Nanobody substitutions against a ferredoxin family protein

A helical tyrosine is the landmark of this site on a ferredoxin family protein from Eubacteriales. Nearby lie a phenylalanine, an isoleucine and cysteine-bearing loops. All structures and binding effects described here come from computation rather than measurement.

Target sequence: MNKVDIVSKYCKGCGYCINFCPKKLLKMGNERNMKGHFFPYIEQVEKCIGCQNCVTICPEGAIEFYKEAQDNG

Starting nanobody (VHH), numbered sequentially along the chain: QVQLVESGGGLVQAGASLRLSCAASGSIDDYDHPVMGWYRQAPGKQRELVAAIMIDSGRTNYADSVKGRFTISRDRAKNMVYLQMNSLKPEDTAVYYCNFLGTPDYPMYESWGQGTQVTVSS

In silico complex, binder last:
């Protein structure tokens, strides 16, 4: 299962990750972090294809991707 | 503000190569964290990302359909971005657009080129 975490304290609200998500799962939220910047949230994470565009494009390194283990052995 | 001019499109046979160029001009230095890239739009389809490059770091991002065949690169001194397209297929036929993104402390700035047609005959 793909998992995408936004580390809101690093985000400066540029919107690049929203722009580069091919499934359009990231949206700009309406909350501000401690520096006063809006930051995004992810919807419908089960539709994430694991492309990691959002991680790659973020200039602040605010997005983390992992694939949670669903090992059969 | 940033202006983008594409060049290098054309009609080629499947298996051929083309190199697209995008020249950026204007107030490029007014923007932080510049990202430049190429999108394409085939008839009846939505515009899709092909490749992007973060200008400062050189980190790149590619659509799965072009990985291993296309290479994006930059010449920072000339404000140029290139797309080397190898092993072209008919499904690569599209208008290719250069894109510029800039920010970080203001709303994202986005600019587009006029587009250049790439046609790959079977």
């Amino acid at each position: 299962m793909n998992k995408v975490d936004i580390v809101s304290k690093y985000c400066k609200g540029c919107g690049y990750c929203i722009n580069f998500c091919p499934k359009k799962l990231l949206k700009m939220g309406n909350e501000r972090n401690m520096k006063g910047h809006f930051f995004p949230y992810i919807e419908q994470v089960e539709k994430c294809i694991g492309c990691q565009n959002c991680v790659t494009i973020c200039p602040e390194g605010a997005i983390e991707f992992y694939k949670e283990a669903q090992d059969n052995g | 503000q940033v202006q983008l001019v594409e060049s290098g499109g054309g009609l080629v046979q499947a298996g051929a190569s083309l190199r697209l160029s995008c020249a950026a001009s204007g107030s490029i230095d007014d923007y932080d964290h510049p990202v430049m890239g190429w999108y394409r739009q085939a008839p009846g389809k939505q515009r899709e990302l092909v490749a992007a490059i973060m200008i400062d770091s050189g980190r790149t991002n590619y659509a799965d359909s072009v990985k291993g065949r296309f290479t994006i690169s930059r010449d920072r001194a000339k404000n140029m971005v290139y797309l080397q397209m190898n092993s072209l297929k008919p499904e690569d036929t599209a208008v290719y657009y250069c894109n510029f993104l800039g920010t970080p402390d203001y709303p994202m700035y986005e600019s587009w080129g006029q587009g250049t047609q790439v046609t790959v005959s079977s």

That tyrosine is the target's Y16. At the start, it hydrogen bonds with the backbone of binder residues H33, L101, G102 and T103, while binder L49, A52 and L101 rest against the target's F20. Each design is compared with the parent sequence, meaning the best one so far.

Design 1. Binder R59, in CDR2, grazes the target's T56. Is R59->Y predicted to cost any binding? Result: Yes, predicted binding drops, and the parent sequence stays. The variant cannot be placed reliably on the target. A rigid ring may fit this edge less easily than a flexible arginine, though so light a contact explains little.

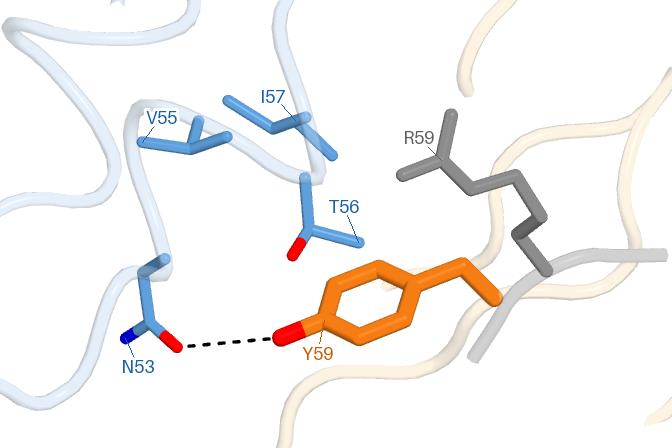
Binder R59->Y near target N53, V55, T56 and I57, with the old side chain gray, the new one orange and target residues blue. Only one of the repeated predictions is pictured each time, with dashes for its possible hydrogen bonds; the description keeps to bonds found in a majority of the models.

Design 2. Binder E110, in CDR3, makes only marginal contact with the target's N19. Can the E110->Y variant out-bind the parent sequence? Result: No, it is predicted to fall short and is set aside. No dependable binding pose emerges, and the faint original contact does not account for that.

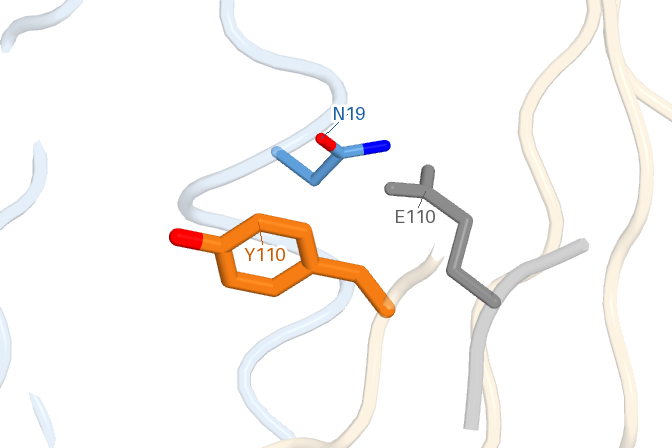
Binder E110->Y beside target N19.

Design 3. Binder G102, in CDR3, hydrogen bonds to the target's Y16 through its backbone. Is it correct to say that G102->A outperforms the parent sequence? Result: Incorrect; it is predicted to underperform and is dropped. Its position on the target becomes uncertain. Glycine allows tight approaches and unusual backbone angles, so even a methyl group may disturb this stretch.

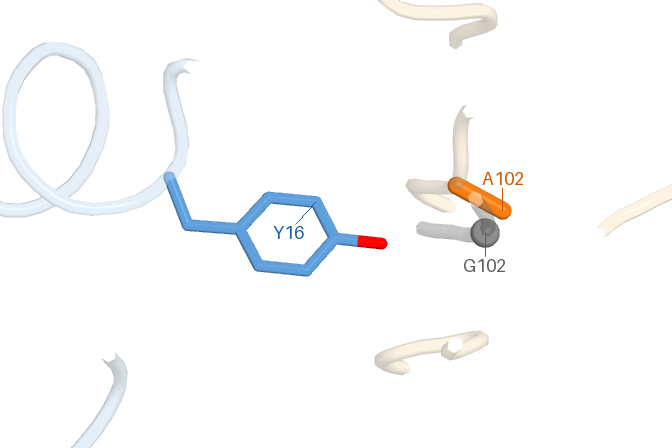
Binder G102->A beside target Y16.

Design 4. Binder V35, in CDR1, sits against the target's Y16 and I57. Would V35->L hurt the binder's grip? Result: Yes, it is expected to weaken binding, so valine stays. The complex has no trustworthy arrangement. Leucine is also hydrophobic but reaches farther, which suggests that the space is already filled.

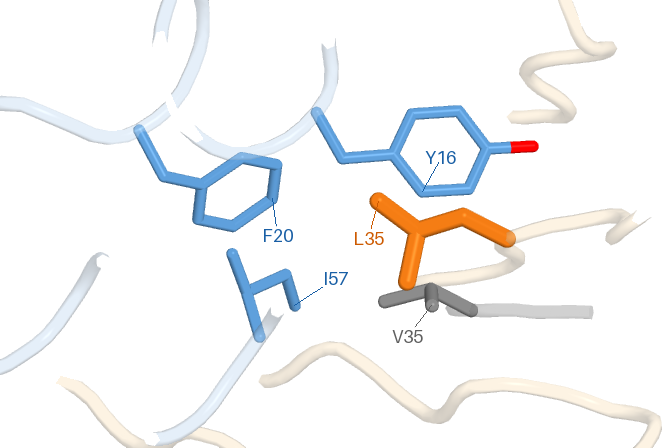
Binder V35->L among target Y16, F20 and I57.

Design 5. Binder A52, in CDR2, lies against the target's F20. Does A52->L cost anything in binding? Result: Yes, binding is predicted to suffer, and the substitution is discarded. The binder finds no well-defined position. If a methyl group already reaches the phenylalanine ring, leucine probably crowds it.

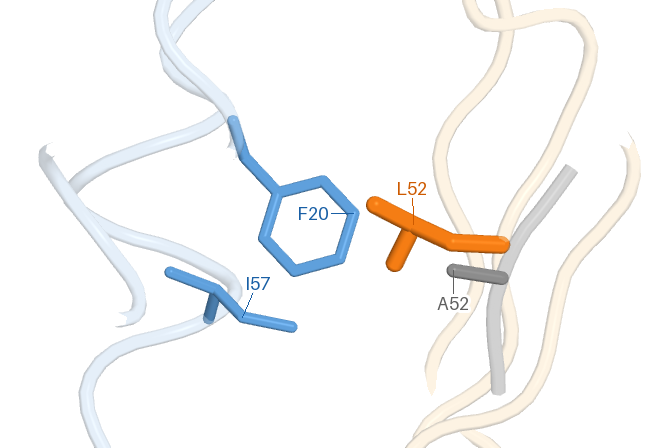
Binder A52->L near target F20 and I57.

Design 6. Binder L101, in CDR3, contacts the target's Y16 and F20 and makes a backbone hydrogen bond to Y16. Can L101->W out-bind the parent sequence? Result: No, its predicted binding is weaker, and leucine is retained. The modelled pose is unreliable. The broad indole may be too bulky to nestle against these aromatic rings while keeping the backbone in place.

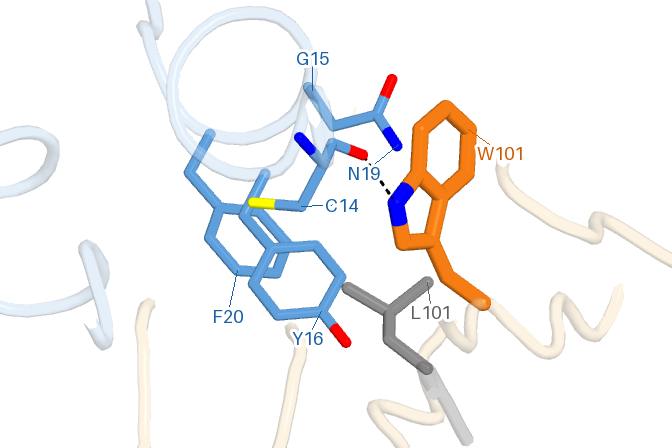
Binder L101->W near target G15, Y16, N19 and F20.

Design 7. The substitution V35->M changes the binder's CDR1 valine that meets the target's Y16 and I57. Is it correct to expect better binding than with the parent sequence? Result: Incorrect; the variant is predicted to underperform and is not kept. Again no convincing pose appears. Flexible methionine fails as leucine does, so length, or the loss of valine's branching near the backbone, is the likely problem.

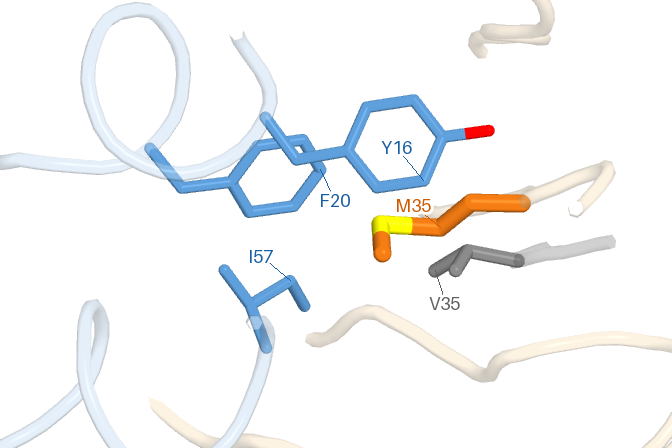
Binder V35->M among target Y16, F20 and I57.

Design 8. Binder M108, in CDR3, rests on the target's Y16 and N19. Would M108->Y hurt the grip? Result: No, it is predicted to improve it, and this design becomes the parent sequence. Y108 keeps those contacts, extends over the target's G15, hydrogen bonds to N19 and forms a backbone-to-backbone hydrogen bond with C14. A flat ring with a polar tip seems well suited to this partly polar junction of loop and helix.

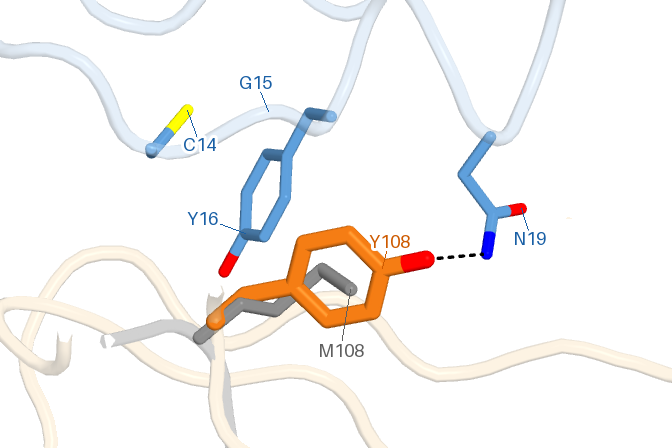
Binder M108->Y beside target C14, G15, Y16 and N19.

Design 9. In CDR3, the backbone of binder G102 still hydrogen bonds to the target's Y16. Does G102->Y cost any binding? Result: Yes, predicted binding falls, so glycine remains. Y102 only brushes Y16, and the hydrogen bond is gone. New contacts elsewhere do not compensate: binder M54 meets target P59, binder R59 bonds to the backbone of target C58, and binder Y106 meets target I18. Together with the alanine result, this suggests that the position tolerates a side chain poorly.

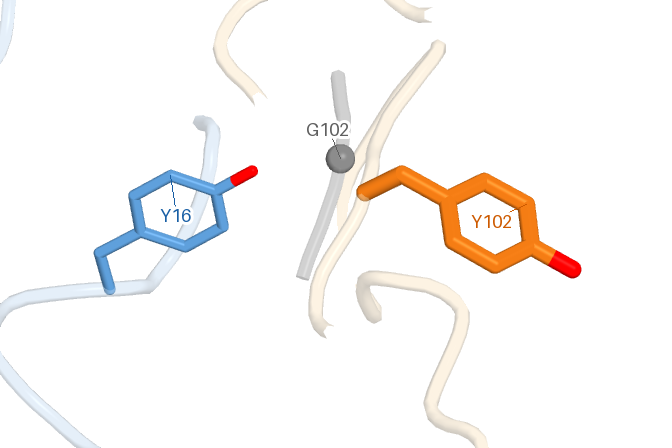
Binder G102->Y beside target Y16.

Design 10. Binder T60, in CDR2, just skims the target's T56. Can T60->I out-bind the parent sequence? Result: No, the prediction is roughly a tie, and the parent sequence is unchanged. I60 skims T56 in the same way, so exchanging a polar branched side chain for a hydrophobic one makes little visible difference here.

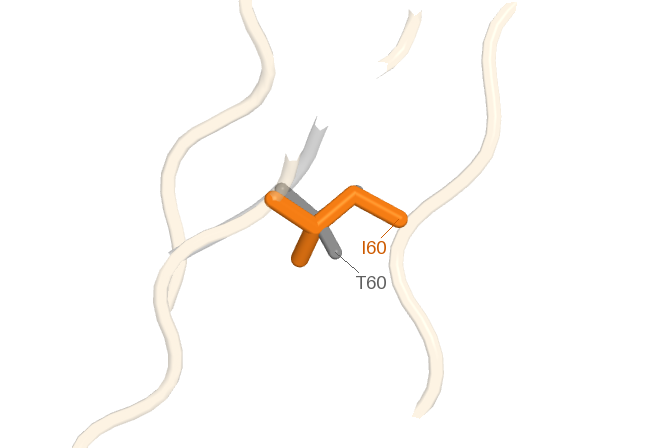
Binder T60->I, with no target residue close enough to be drawn.

Design 11. Binder N61, in CDR2, hydrogen bonds to the target's N53. Is it correct to say that N61->P outperforms the parent sequence? Result: Correct; it is predicted to bind better and is carried forward. P61 gives up the hydrogen bond but fits against the target's F20, N53, T56 and I57. Binder M54 gains contact with target P59 and binder R59 with target T56, while binder T103 loses contact with target C14. Proline's compact nonpolar ring probably suits this largely hydrophobic patch, and it may also stiffen the backbone.

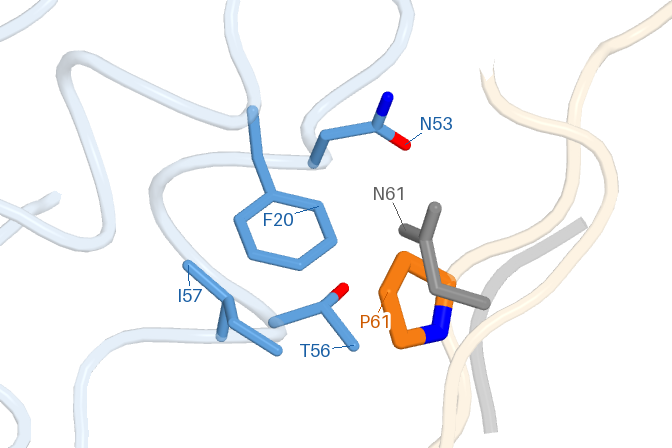
Binder N61->P among target F20, N53, T56 and I57.

Design 12. Binder S57, in CDR2, has no persistent contact with the target. Would S57->V hurt the grip? Result: No, the modelled grip improves, giving a new parent sequence. V57 makes no lasting contact either, so the interface does not explain the gain. An effect on the shape of CDR2 is possible.

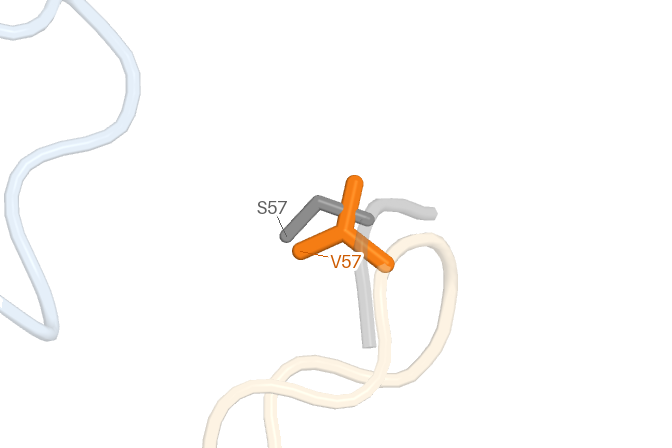
Binder S57->V, with no target residue near enough to show.

Design 13. Binder T60, lightly touching the target's T56, now sits in a CDR2 that carries V57 and P61. Does T60->I cost any binding in this setting? Result: No, it gains predicted binding and is adopted. I60 still only grazes T56. The backbone of binder Y62 gains a hydrogen bond to target N53, while binder M54 loses contact with target P59 and binder P61 with target T56. The benefit may come from a slight reseating of CDR2. Since the same substitution ties in design 10, its value appears to depend on the neighbouring residues.

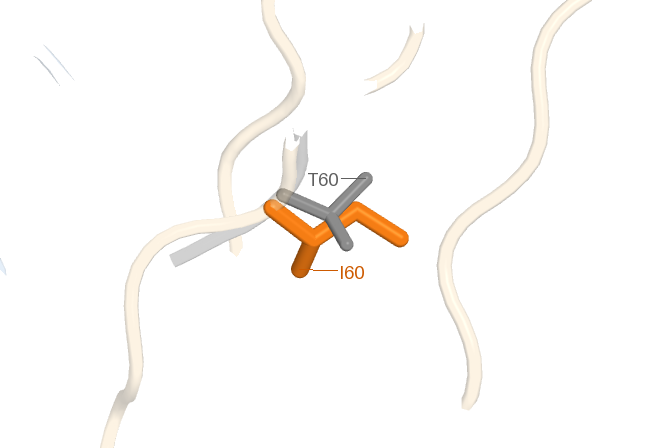
Binder T60->I in the parent sequence carrying V57 and P61, with no target residue within drawing range.

Design 14. Binder R59, in CDR2, now lies along the target's T56 and hydrogen bonds to its backbone. Can R59->Y out-bind the parent sequence? Result: No, it is predicted to fall far short and is rejected. As in design 1, no reliable pose is found. Tyrosine probably cannot match arginine's flexible reach, and the larger penalty here is consistent with arginine having more to lose.

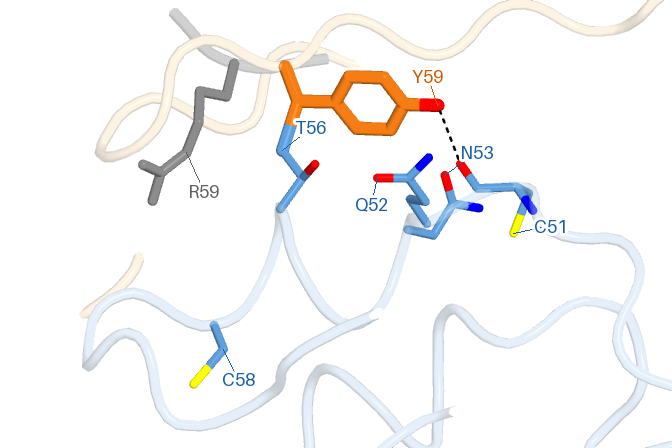
Binder R59->Y near target C51, Q52, N53, T56 and C58.

Design 15. Binder Y106, in CDR3, covers the target's G13 and C14. Is it correct to say that Y106->D outperforms the parent sequence? Result: Incorrect; its predicted binding is much weaker, and tyrosine stays. D106 keeps no stable contact, and the hydrogen bond from binder Y62 to target N53 also disappears. A short, charged side chain is presumably a poor replacement for a ring lying across this loop.

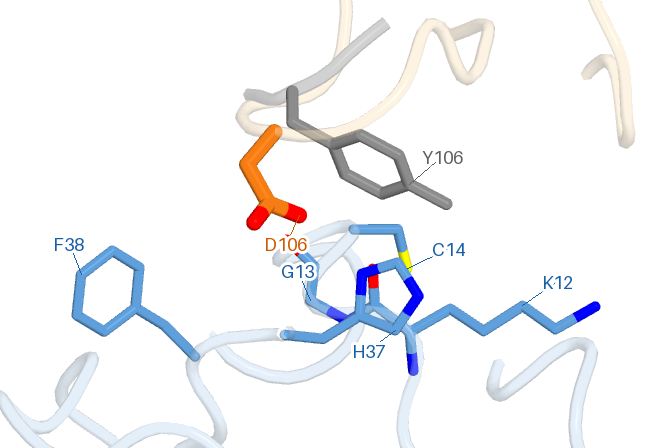
Binder Y106->D near target K12, G13, C14, H37 and F38.

Design 16. Binder Y108, in CDR3, lies over the target's G15, Y16 and N19 and hydrogen bonds to N19. Would Y108->R hurt the grip? Result: Yes, it is expected to weaken binding greatly and is not adopted. R108 still bonds to N19 and touches the target's C14 and Y16, but it no longer covers G15 or rests on N19. Binder framework residue Y39 also loses its hydrogen bond to N19. Both arginine and methionine trail tyrosine, suggesting that the ring's shape matters more than a hydrogen bond alone.

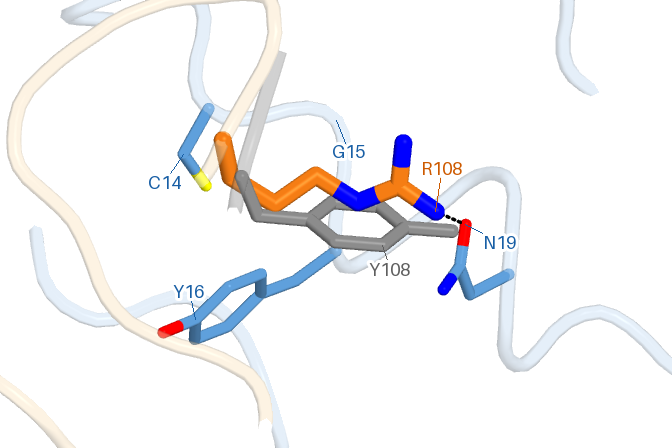
Binder Y108->R beside target C14, G15, Y16 and N19.

Design 17. Binder P107, in CDR3, has only a glancing contact with the target's C14. Does P107->R cost any binding? Result: Yes, the predicted loss is large, so proline is kept. R107 finds no steady partner, and binder Y106 shifts from the target's G13 and C14 to its H37. Proline probably serves by holding its neighbour in position.

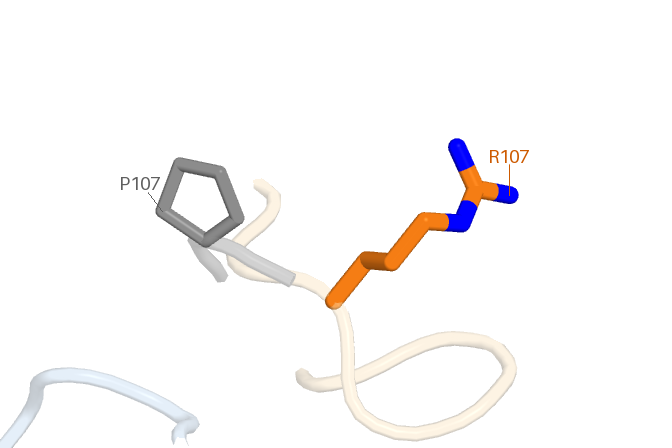
Binder P107->R, with the old binder laid onto the new pose and no target residue close enough to be drawn.

The best sequence overall is design 13, which combines S57->V, T60->I, N61->P and M108->Y. It is predicted to bind far better than the starting nanobody, and its interface is modelled with confidence.

Final sequence: QVQLVESGGGLVQAGASLRLSCAASGSIDDYDHPVMGWYRQAPGKQRELVAAIMIDVGRIPYADSVKGRFTISRDRAKNMVYLQMNSLKPEDTAVYYCNFLGTPDYPYYESWGQGTQVTVSS

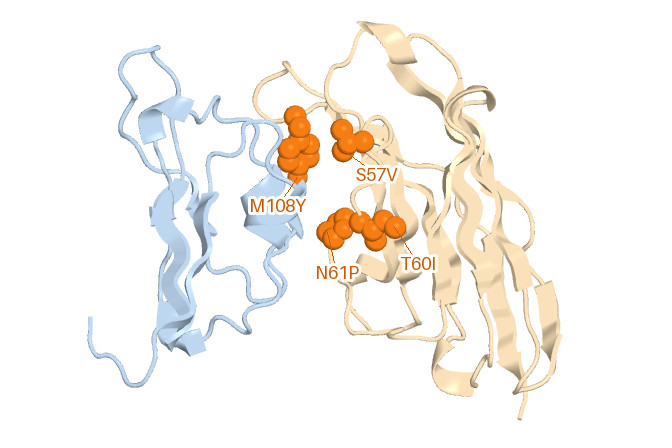
The final complex, with the target pale blue, the binder pale orange and side chains that differ from the start as orange spheres.

The predictions favor a binder that fits closely around the target's Y16, F20 and I57. Backbone hydrogen bonds from binder H33, L101 and G102 hold Y16, with glycine preferred at 102. Binder V35, L49, A52, M54, P61 and L101 supply the nonpolar surface, with a compact proline preferred to asparagine at 61.

On one flank, the target's G13 to N19 stretch favors aromatic rings at binder positions 106 and 108, with proline between them and hydrogen bonds from binder Y39 and Y108 to N19. On the other, the target's T56 and N53 pair with binder R59 and the backbone of Y62. Binder V57 and I60 appear to help indirectly, the isoleucine only once CDR2 has changed around it.

The predictions argue against larger side chains at binder positions 35, 52, 101 and 102, against tyrosine at 59 or 110, and against the charged replacements tried at 106, 107 and 108.